# Side-chain changes in a nanobody against 5-hydroxyisourate hydrolase

Target, 5-hydroxyisourate hydrolase from Actinomycetes: MPHLTTHVLDAGSGRPAAGVGVTLRTAAGEVLATGETDADGRTGLGPDVLPRGDLELRFDTGAYHRASGTPTFHPYVVVAFSVTGTGHLHVPLLLSPFAYSTYRGS

Starting nanobody (VHH): QVKLEESGGGSVQTGGSLRLTCAASGRTSSILFYGWFRQAPGKEREFVSGIYVANGVTGYADSVKGRFTISRDNAKNTVDLQMNSLKPEDTAIYYCAAVIPELRGGNDDLKMYWGQGTQVTVSS

In silico complex, binder last:
């Protein structure tokens, strides 16, 4: 089971954002995993146990919008978060061409 | 669950104005985003305007910028779309949408809820 999961909803289209490239990195820049959101806008990635410390989840949202011809202010999105334990983490992204939001999922 | 009910649609001449209202009920405190979309005959549904609840940031499709204004009344759980300088090209069914986090398969996924739609017709 993937230790880190995400869900991307495209608020501008009203649909899950499929085909969004996602990269998990340490704060020092080490790539821990890569993935791509599926038809439901979901992916899971990373090792069974995440290293403790600050990590970054990069969403290739500019490429996603370019594929549909949608201009966007956001060339990509990076969500930083802290790993303090060993439990599952869910990091969802509500995406639009003009803003985004994220929250700690359960 | 969230339920959305649109009102304010109707017929108007070119250059006229209409105000659409979307009333939300249910888990309204969990709503992160409201949007207005429209679908003209023979076309796909397209984004018109949206507002992020937490900070009030708004966005508009290029075709409506300067003519339409989205606003929210937190106390009434309503979101309005003021449509000015209407053109025949604005003729469509207008849908309200809202996004909330909702538990699915053990995760708080984002879910979009839709209203039933309200018809706007702009005659020349």
């Amino acid at each position: 089971m993937p230790h880190l999961t995400t869900h991307v909803l495209d608020a501008g289209s009203g649909r899950p954002a499929a085909g969004v490239g996602v990269t998990l990195r340490t704060a020092a820049g080490e790539v821990l995993a890569t993935g791509e959101t599926d038809a439901d806008g979901r992916t899971g990635l990373g090792p069974d146990v995440l290293p403790r410390g600050d990590l970054e989840l990069r969403f290739d949202t500019g490429a996603y919008h370019r594929a549909s011809g949608t201009p966007t202010f956001h060339p990509y999105v990076v969500v930083a978060f802290s790993v303090t334990g060993t439990g599952h983490l869910h990091v969802p992204l509500l995406l639009s061409p003009f803003a985004y939001s994220t929250y700690r999922g359960s | 669950q969230v339920k959305l009910e649109e009102s304010g649609g109707g017929s108007v001449q070119t250059g006229g104005s209409l105000r659409l209202t979307c009333a939300a009920s249910g888990r309204t405190s969990s709503i992160l985003f409201y949007g207005w979309f429209r679908q003209a005959p023979g076309k796909e549904r397209e984004f018109v305007s949206g507002i992020y609840v937490a900070n009030g940031v708004t966005g508009y499709a290029d075709s409506v910028k300067g003519r339409f204004t989205i606003s929210r009344d937190n106390a009434k759980n309503t979101v309005d779309l003021q449509m000015n300088s209407l053109k025949p090209e604005d003729t469509a069914i207008y849908y309200c949408a809202a996004v909330i986090p909702e538990l699915r398969g053990g995760n708080d996924d984002l879910k979009m809820y839709w209203g039933q739609g309200t018809q706007v017709t702009v005659s020349s």

Residues are numbered sequentially along each chain, not by an antibody scheme. Nothing here has been tested at the bench: both the structures and the effects on binding are computed.

The site spans several target strands and their neighboring loops. In the starting design, the binder's CDR3 lies over a polar area around target His7, Arg42, His88 and His90, and reaches the nonpolar Leu9, Pro92 and Leu94. CDR2 covers the target stretch from Leu94 to Ser101, while CDR1 meets target Ala11, Leu94 and Tyr103. Framework residues Phe37 and Phe47 rest against the target loop around Gly12.

Each round changes the binder and compares the result with the reference, meaning the best design up to that point.

## CDR3 and CDR2 across the target strands

Round 1 makes L110V in CDR3, and predicted binding is reduced. Binder Leu110 packs against target Leu9, Pro92, Leu93, Leu94 and Tyr103, and its backbone hydrogen-bonds to His7. Valine keeps only Leu9 and Tyr103. It is shorter and branches next to the backbone, which may suit this nonpolar patch poorly. The starting design remains the reference.

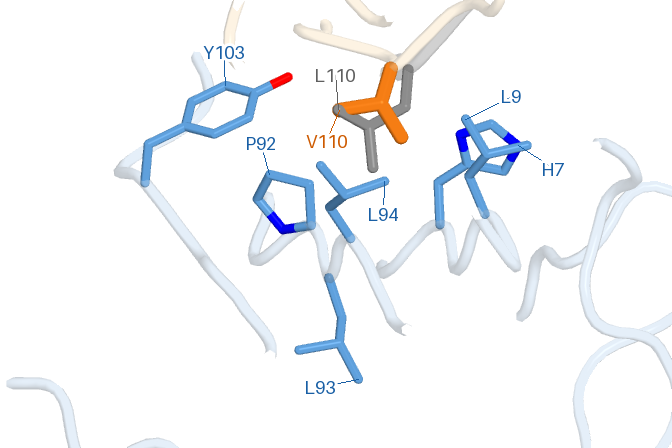
L110V beside target His7, Leu9, Pro92, Leu94 and Tyr103, with the old side chain in gray, the new one in orange and target residues in blue. Here and below, any dashes link polar atoms that lie close in one sampled model; the discussion ignores those that don't recur across predictions.

In round 2, the CDR2 change Y52F is computed to be favorable. Binder Tyr52 lies on target Leu94 and Phe98 through Ser101, with hydrogen bonds to Ser96 and the Ala99 backbone. Phenylalanine gives up those bonds but covers the same surface and also packs on Ser96. A buried hydroxyl must shed its water, and these bonds may not repay that cost. Phe52 enters the reference.

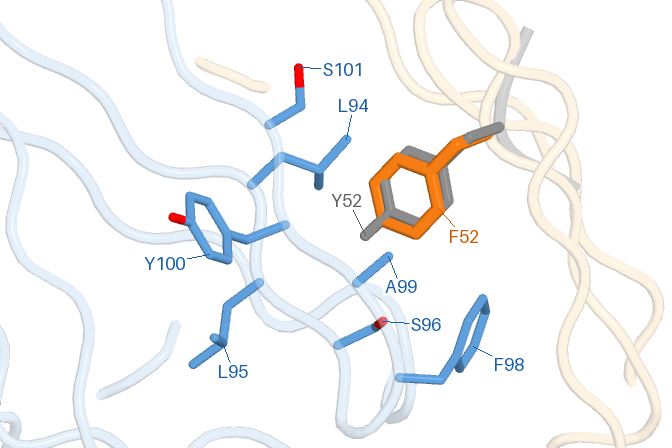
Y52F against the target stretch from Leu94 to Ser101.

Round 3 pairs E102D with N107E in CDR3, and the modelled interface improves. Binder position 102 has no lasting target contact with either acid. Asn107 rests on target His90, whereas the longer, charged Glu107 hydrogen-bonds to Thr5 and His88 and forms a salt bridge with Arg42. An acid is a plausible match for this polar area, but the pairing prevents assigning the gain to either change. Both are carried forward.

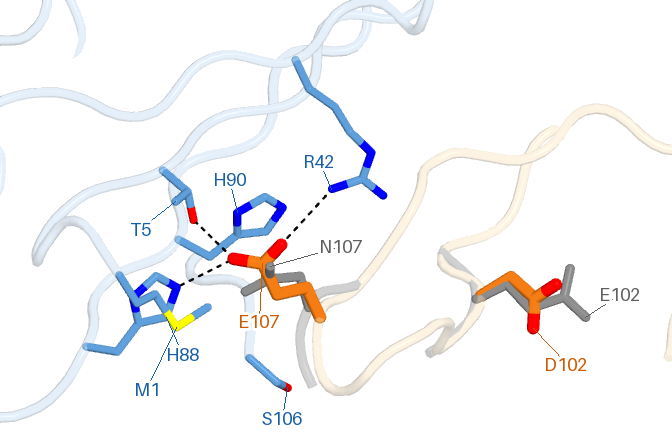
N107E and E102D, with target Thr5, Arg42, His88 and His90.

The combination of D108V and L110V in round 4 scores below the reference in the model. Binder position 108 trades a backbone hydrogen bond to target His90 for packing and a backbone bond at Gly105. Val110 again lets go of target His7 and Pro92 through Leu94, though its backbone now bonds to Tyr103. Since L110V was unfavorable alone, it could account for the result, leaving the effect of D108V uncertain. Neither is kept.

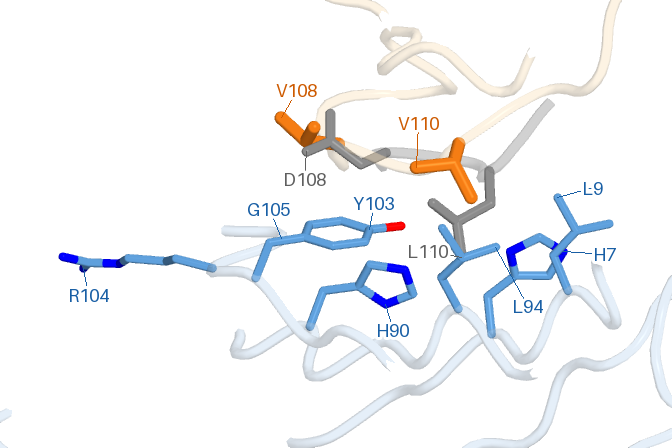
D108V and L110V near target His7, Leu9, His90, Tyr103 and Gly105.

## CDR1, CDR2 and CDR3 around target Leu94

Round 5 introduces F33G in CDR1 and G50N in CDR2, together predicted to diminish binding sharply. Binder Phe33 packs on target Ala11 and Leu94, and Gly50 only grazes Phe98. The variant cannot be placed on the target with confidence, so its contacts are unknown. Losing the aromatic ring, crowding the space at the glycine, or both could be responsible. The pair is dropped.

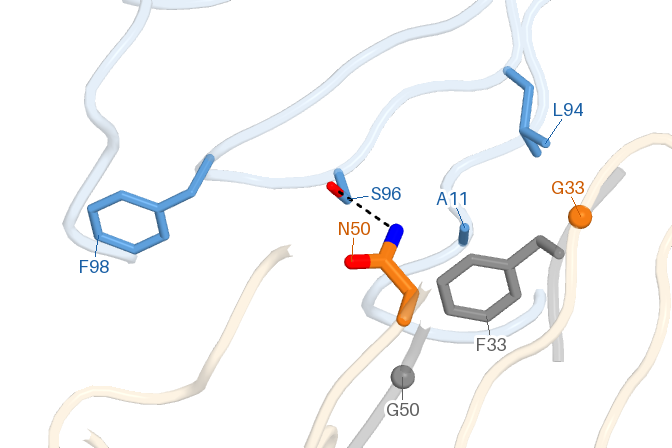
Positions of F33G and G50N, with target Ala11, Leu94, Ser96 and Phe98.

With D102F and D109E in round 6, predicted binding is essentially unchanged. Binder position 102 still finds no stable partner, even with a large ring. Glu109 does what Asp109 does, packing on target His7 and forming a salt bridge with Arg42, so either length of acid seems to fit. The reference stays as it is.

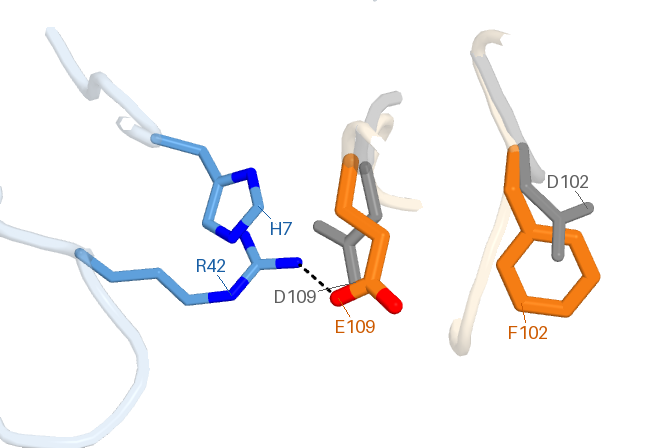
D109E and D102F, with target His7 and Arg42.

Round 7 combines L110R and M112Y in CDR3, and the modelled interface deteriorates greatly. Arg110 retains none of the leucine's contacts. Binder Met112 lies on target Ala11 and Gly14, while Tyr112 packs on Leu9, Gly14 and Arg15 and hydrogen-bonds to the backbones of Asp10 and Arg15. The nanobody shifts on the target, and its Val99 leaves Leu9. A charge over the nonpolar patch is a likely problem, though the bulkier tyrosine may contribute. Both are discarded.

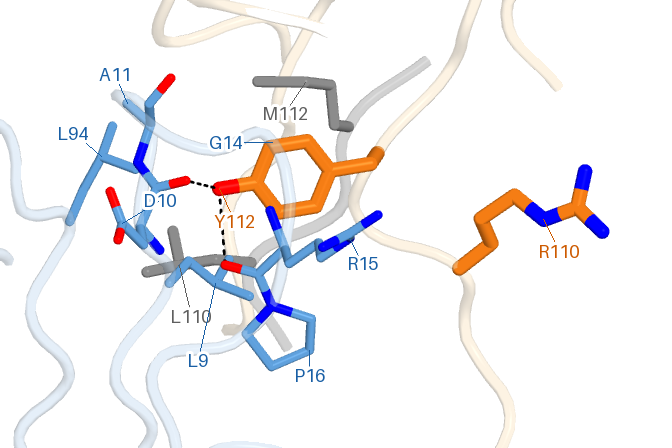
L110R and M112Y, with target Leu9, Asp10, Gly14, Arg15 and Leu94.

In round 8, V99P in CDR3 is computed to be strongly unfavorable. Proline touches target Leu9 and Leu94 just as valine does, but binder Leu110 loses Pro92 and Leu93. Proline restricts the backbone and lacks an amide hydrogen, so it may distort the base of CDR3 and displace residues further along. Val99 stays.

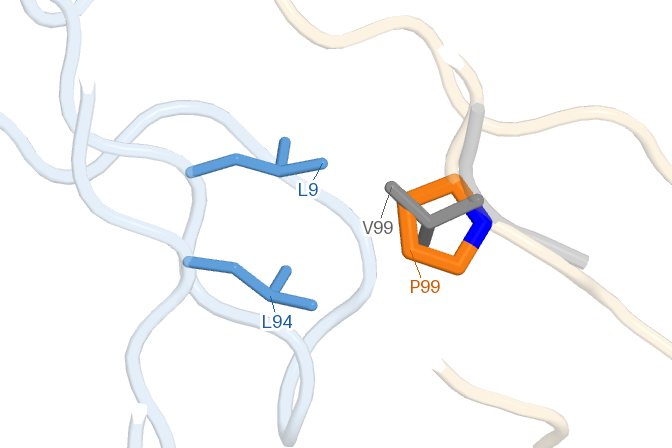
V99P next to target Leu9 and Leu94.

## The target's Phe98 stretch and Arg42 area

Round 9 makes F52N and D109S, and predicted binding is reduced. The broad packing of binder Phe52 gives way to a hydrogen bond from Asn52 to target Ser101. Ser109 hydrogen-bonds to target Arg42 but loses the salt bridge and the packing on His7. Binder Phe33 also moves from target Leu94 toward Ser96 and Phe98. Either change could be costly, and neither is adopted.

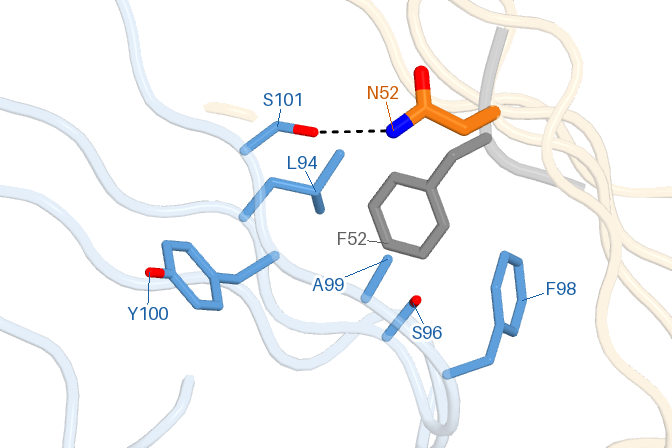
F52N against target Leu94, Ser96 and Phe98 through Ser101.

E107L, in round 10, leaves predicted binding about the same. Leucine makes no persistent contact, so the hydrogen bonds to target Thr5 and His88 and the salt bridge to Arg42 all disappear. These interactions apparently add little net benefit, perhaps because water competes for them. That also cautions against crediting them with the gain in round 3. The reference keeps Glu107.

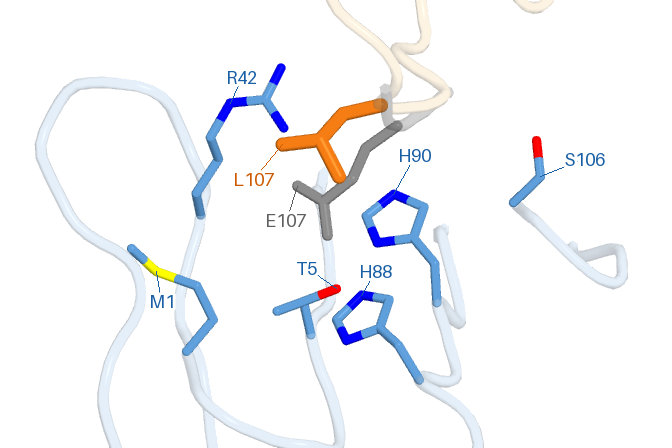
E107L near target Thr5, Arg42, His88 and His90.

Round 11 tries V57L in CDR2, which is predicted to diminish binding. Both side chains pack on target Phe98. Elsewhere, binder Phe33 swaps target Leu94 for Phe98, and binder Leu110 loses Leu93. The larger residue may nudge the nanobody out of its seat without finding a new partner of its own. Val57 is retained.

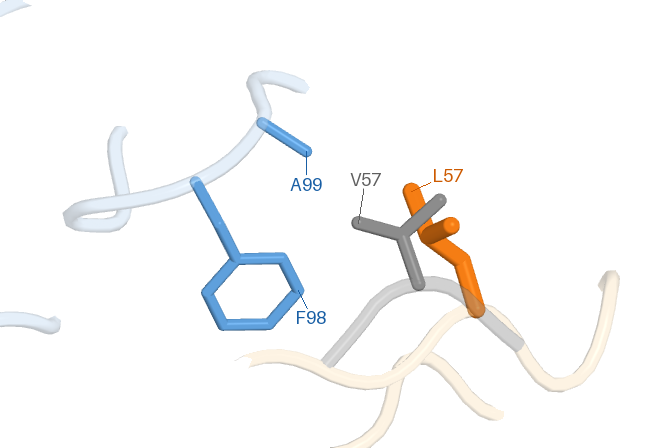
V57L beside target Phe98 and Ala99.

For G59R in round 12, also in CDR2, the modelled interface deteriorates severely. Binder Gly59 only brushes target Phe98, and with arginine the model finds no reliable arrangement of the complex. A long, charged side chain may have no room there, though there are no trustworthy contacts to confirm this. Gly59 remains.

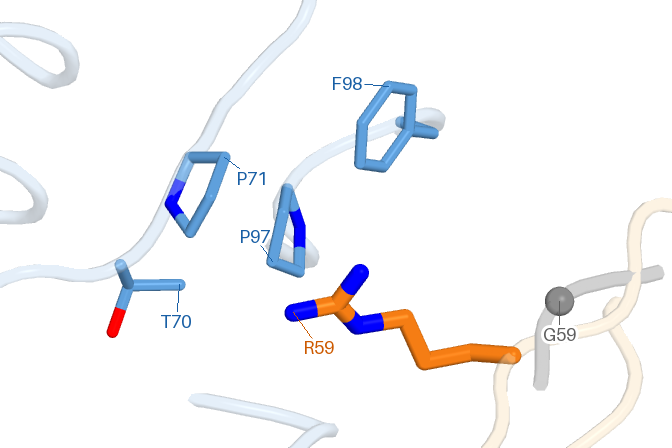
The position of G59R, with target Thr70, Pro71, Pro97 and Phe98.

Round 13 restores the tyrosine with F52Y, and the model scores it below the reference. The ring covers the same target residues and adds hydrogen bonds to Ser96 and the backbones of Leu94 and Ala99. This agrees with round 2: extra hydrogen bonds need not help when a polar group has to be buried to make them. Phe52 stays.

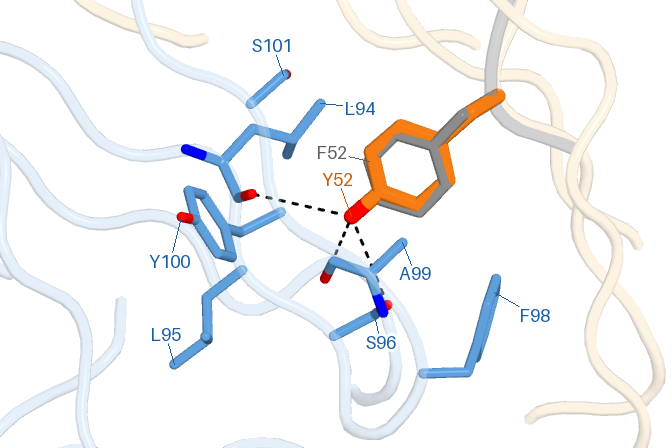
F52Y against the target stretch from Leu94 to Ser101.

In round 14, F52N alone greatly reduces predicted binding. Asparagine only skims target Phe98, Ala99 and Ser101, while binder Phe47 leaves Gly12 and binder Leu110 leaves Leu93. A small amide seems unable to replace the flat aromatic surface. The drop was milder alongside D109S in round 9, suggesting some compensation, but the contacts do not explain it. The reference is unchanged.

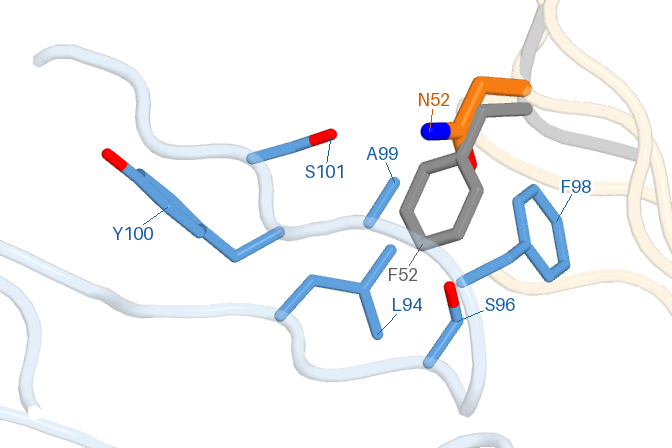
F52N with target Leu94, Ser96, Phe98, Ala99 and Ser101.

## CDR1 and CDR3 near target Tyr103

Round 15 places L32E in CDR1 and is computed to be highly unfavorable. Binder Leu32 packs on target Leu94 and Tyr103. Glutamate abandons both for a hydrogen bond to Ser101, probably poor compensation for losing nonpolar contact and bringing in an unpaired charge. The change is not kept.

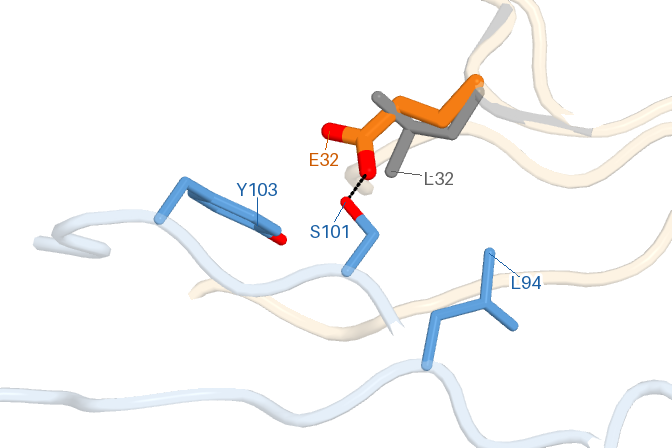
L32E near target Leu94, Ser101 and Tyr103.

With L32F in round 16, predicted binding is reduced. Phenylalanine holds on to target Tyr103 but loses Leu94. Nonpolar character appears to matter, given the larger drop with glutamate, but so does shape, since only leucine reaches both partners. Leu32 stays in the reference.

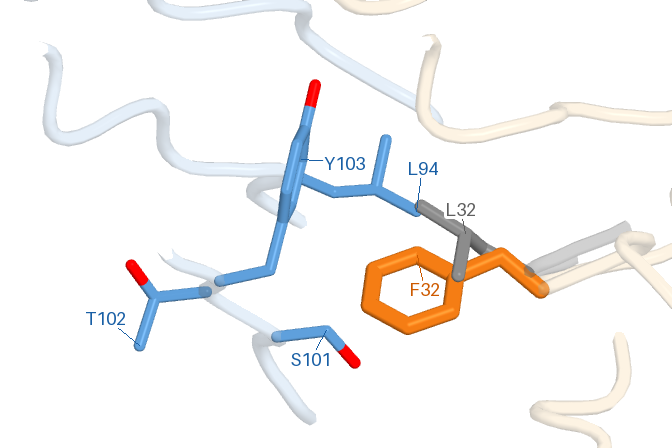
L32F near target Leu94, Ser101, Thr102 and Tyr103.

Round 17 makes L110P, which is predicted to boost binding. Proline packs on target His7, Leu9 and Pro92, giving up the leucine's backbone bond to His7 and its contacts with Leu93, Leu94 and Tyr103. Meanwhile, binder Glu107 settles on target His90, and the Asp108 backbone bonds to Tyr103. Unlike valine, proline stays in touch with His7 and Pro92, and its ring may also hold CDR3 in a suitable shape. Pro110 joins the reference.

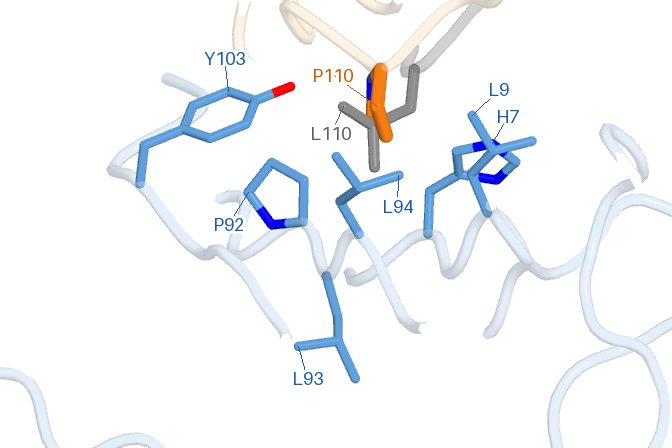
L110P beside target His7, Leu9, Pro92, Leu94 and Tyr103.

In round 18, L103P in CDR3 leaves predicted binding effectively unchanged. Binder position 103 has no regular target contact with either residue, and the loop appears to tolerate proline there without benefiting. Leu103 is retained.

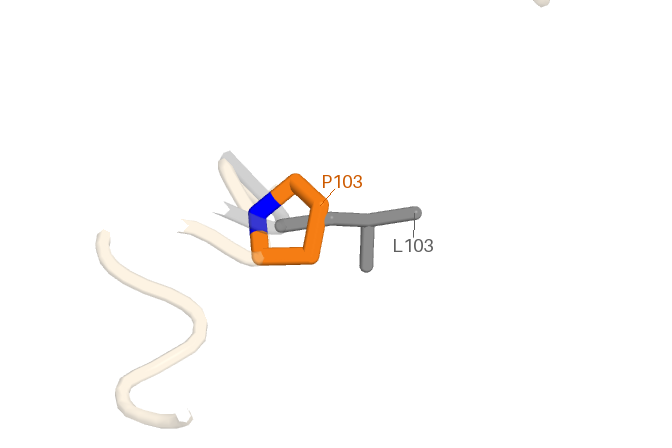
L103P, with no target residue close enough to be drawn.

## What the predictions favor

The best design is the reference from round 17, carrying Y52F, E102D, N107E and L110P. It scores far above the starting nanobody in predicted binding, and its interface is modelled with confidence.

Its sequence: QVKLEESGGGSVQTGGSLRLTCAASGRTSSILFYGWFRQAPGKEREFVSGIFVANGVTGYADSVKGRFTISRDNAKNTVDLQMNSLKPEDTAIYYCAAVIPDLRGGEDDPKMYWGQGTQVTVSS

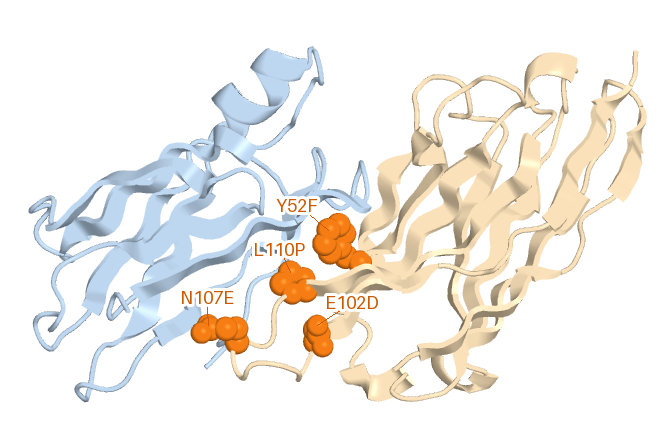
The whole final complex, with the target in pale blue, the binder in pale orange and side chains that differ from the start as orange spheres.

The predictions favor closely fitted nonpolar side chains over the target's Leu9, Pro92, Leu94 and Phe98. Binder position 52 does best with phenylalanine, ahead of tyrosine and well ahead of asparagine. Position 32 prefers leucine, bridging target Leu94 and Tyr103, and positions 57 and 99 prefer valine to the alternatives tried. At 110, proline leads leucine, which leads valine. Binder Phe33, Phe37, Phe47 and Met112 complete the packing along target Ala11 through Gly14, though none was changed alone.

The polar area looks more forgiving. Binder Asp109 pairs with target Arg42, and glutamate appears to serve too. Position 107 accepts glutamate or leucine, while 102 and 103 tolerate the substitutions tried.

The predictions argue against charged residues over the nonpolar surface, added bulk at binder positions 57 and 59, proline at the base of CDR3, and trading snug packing for hydrogen bonds.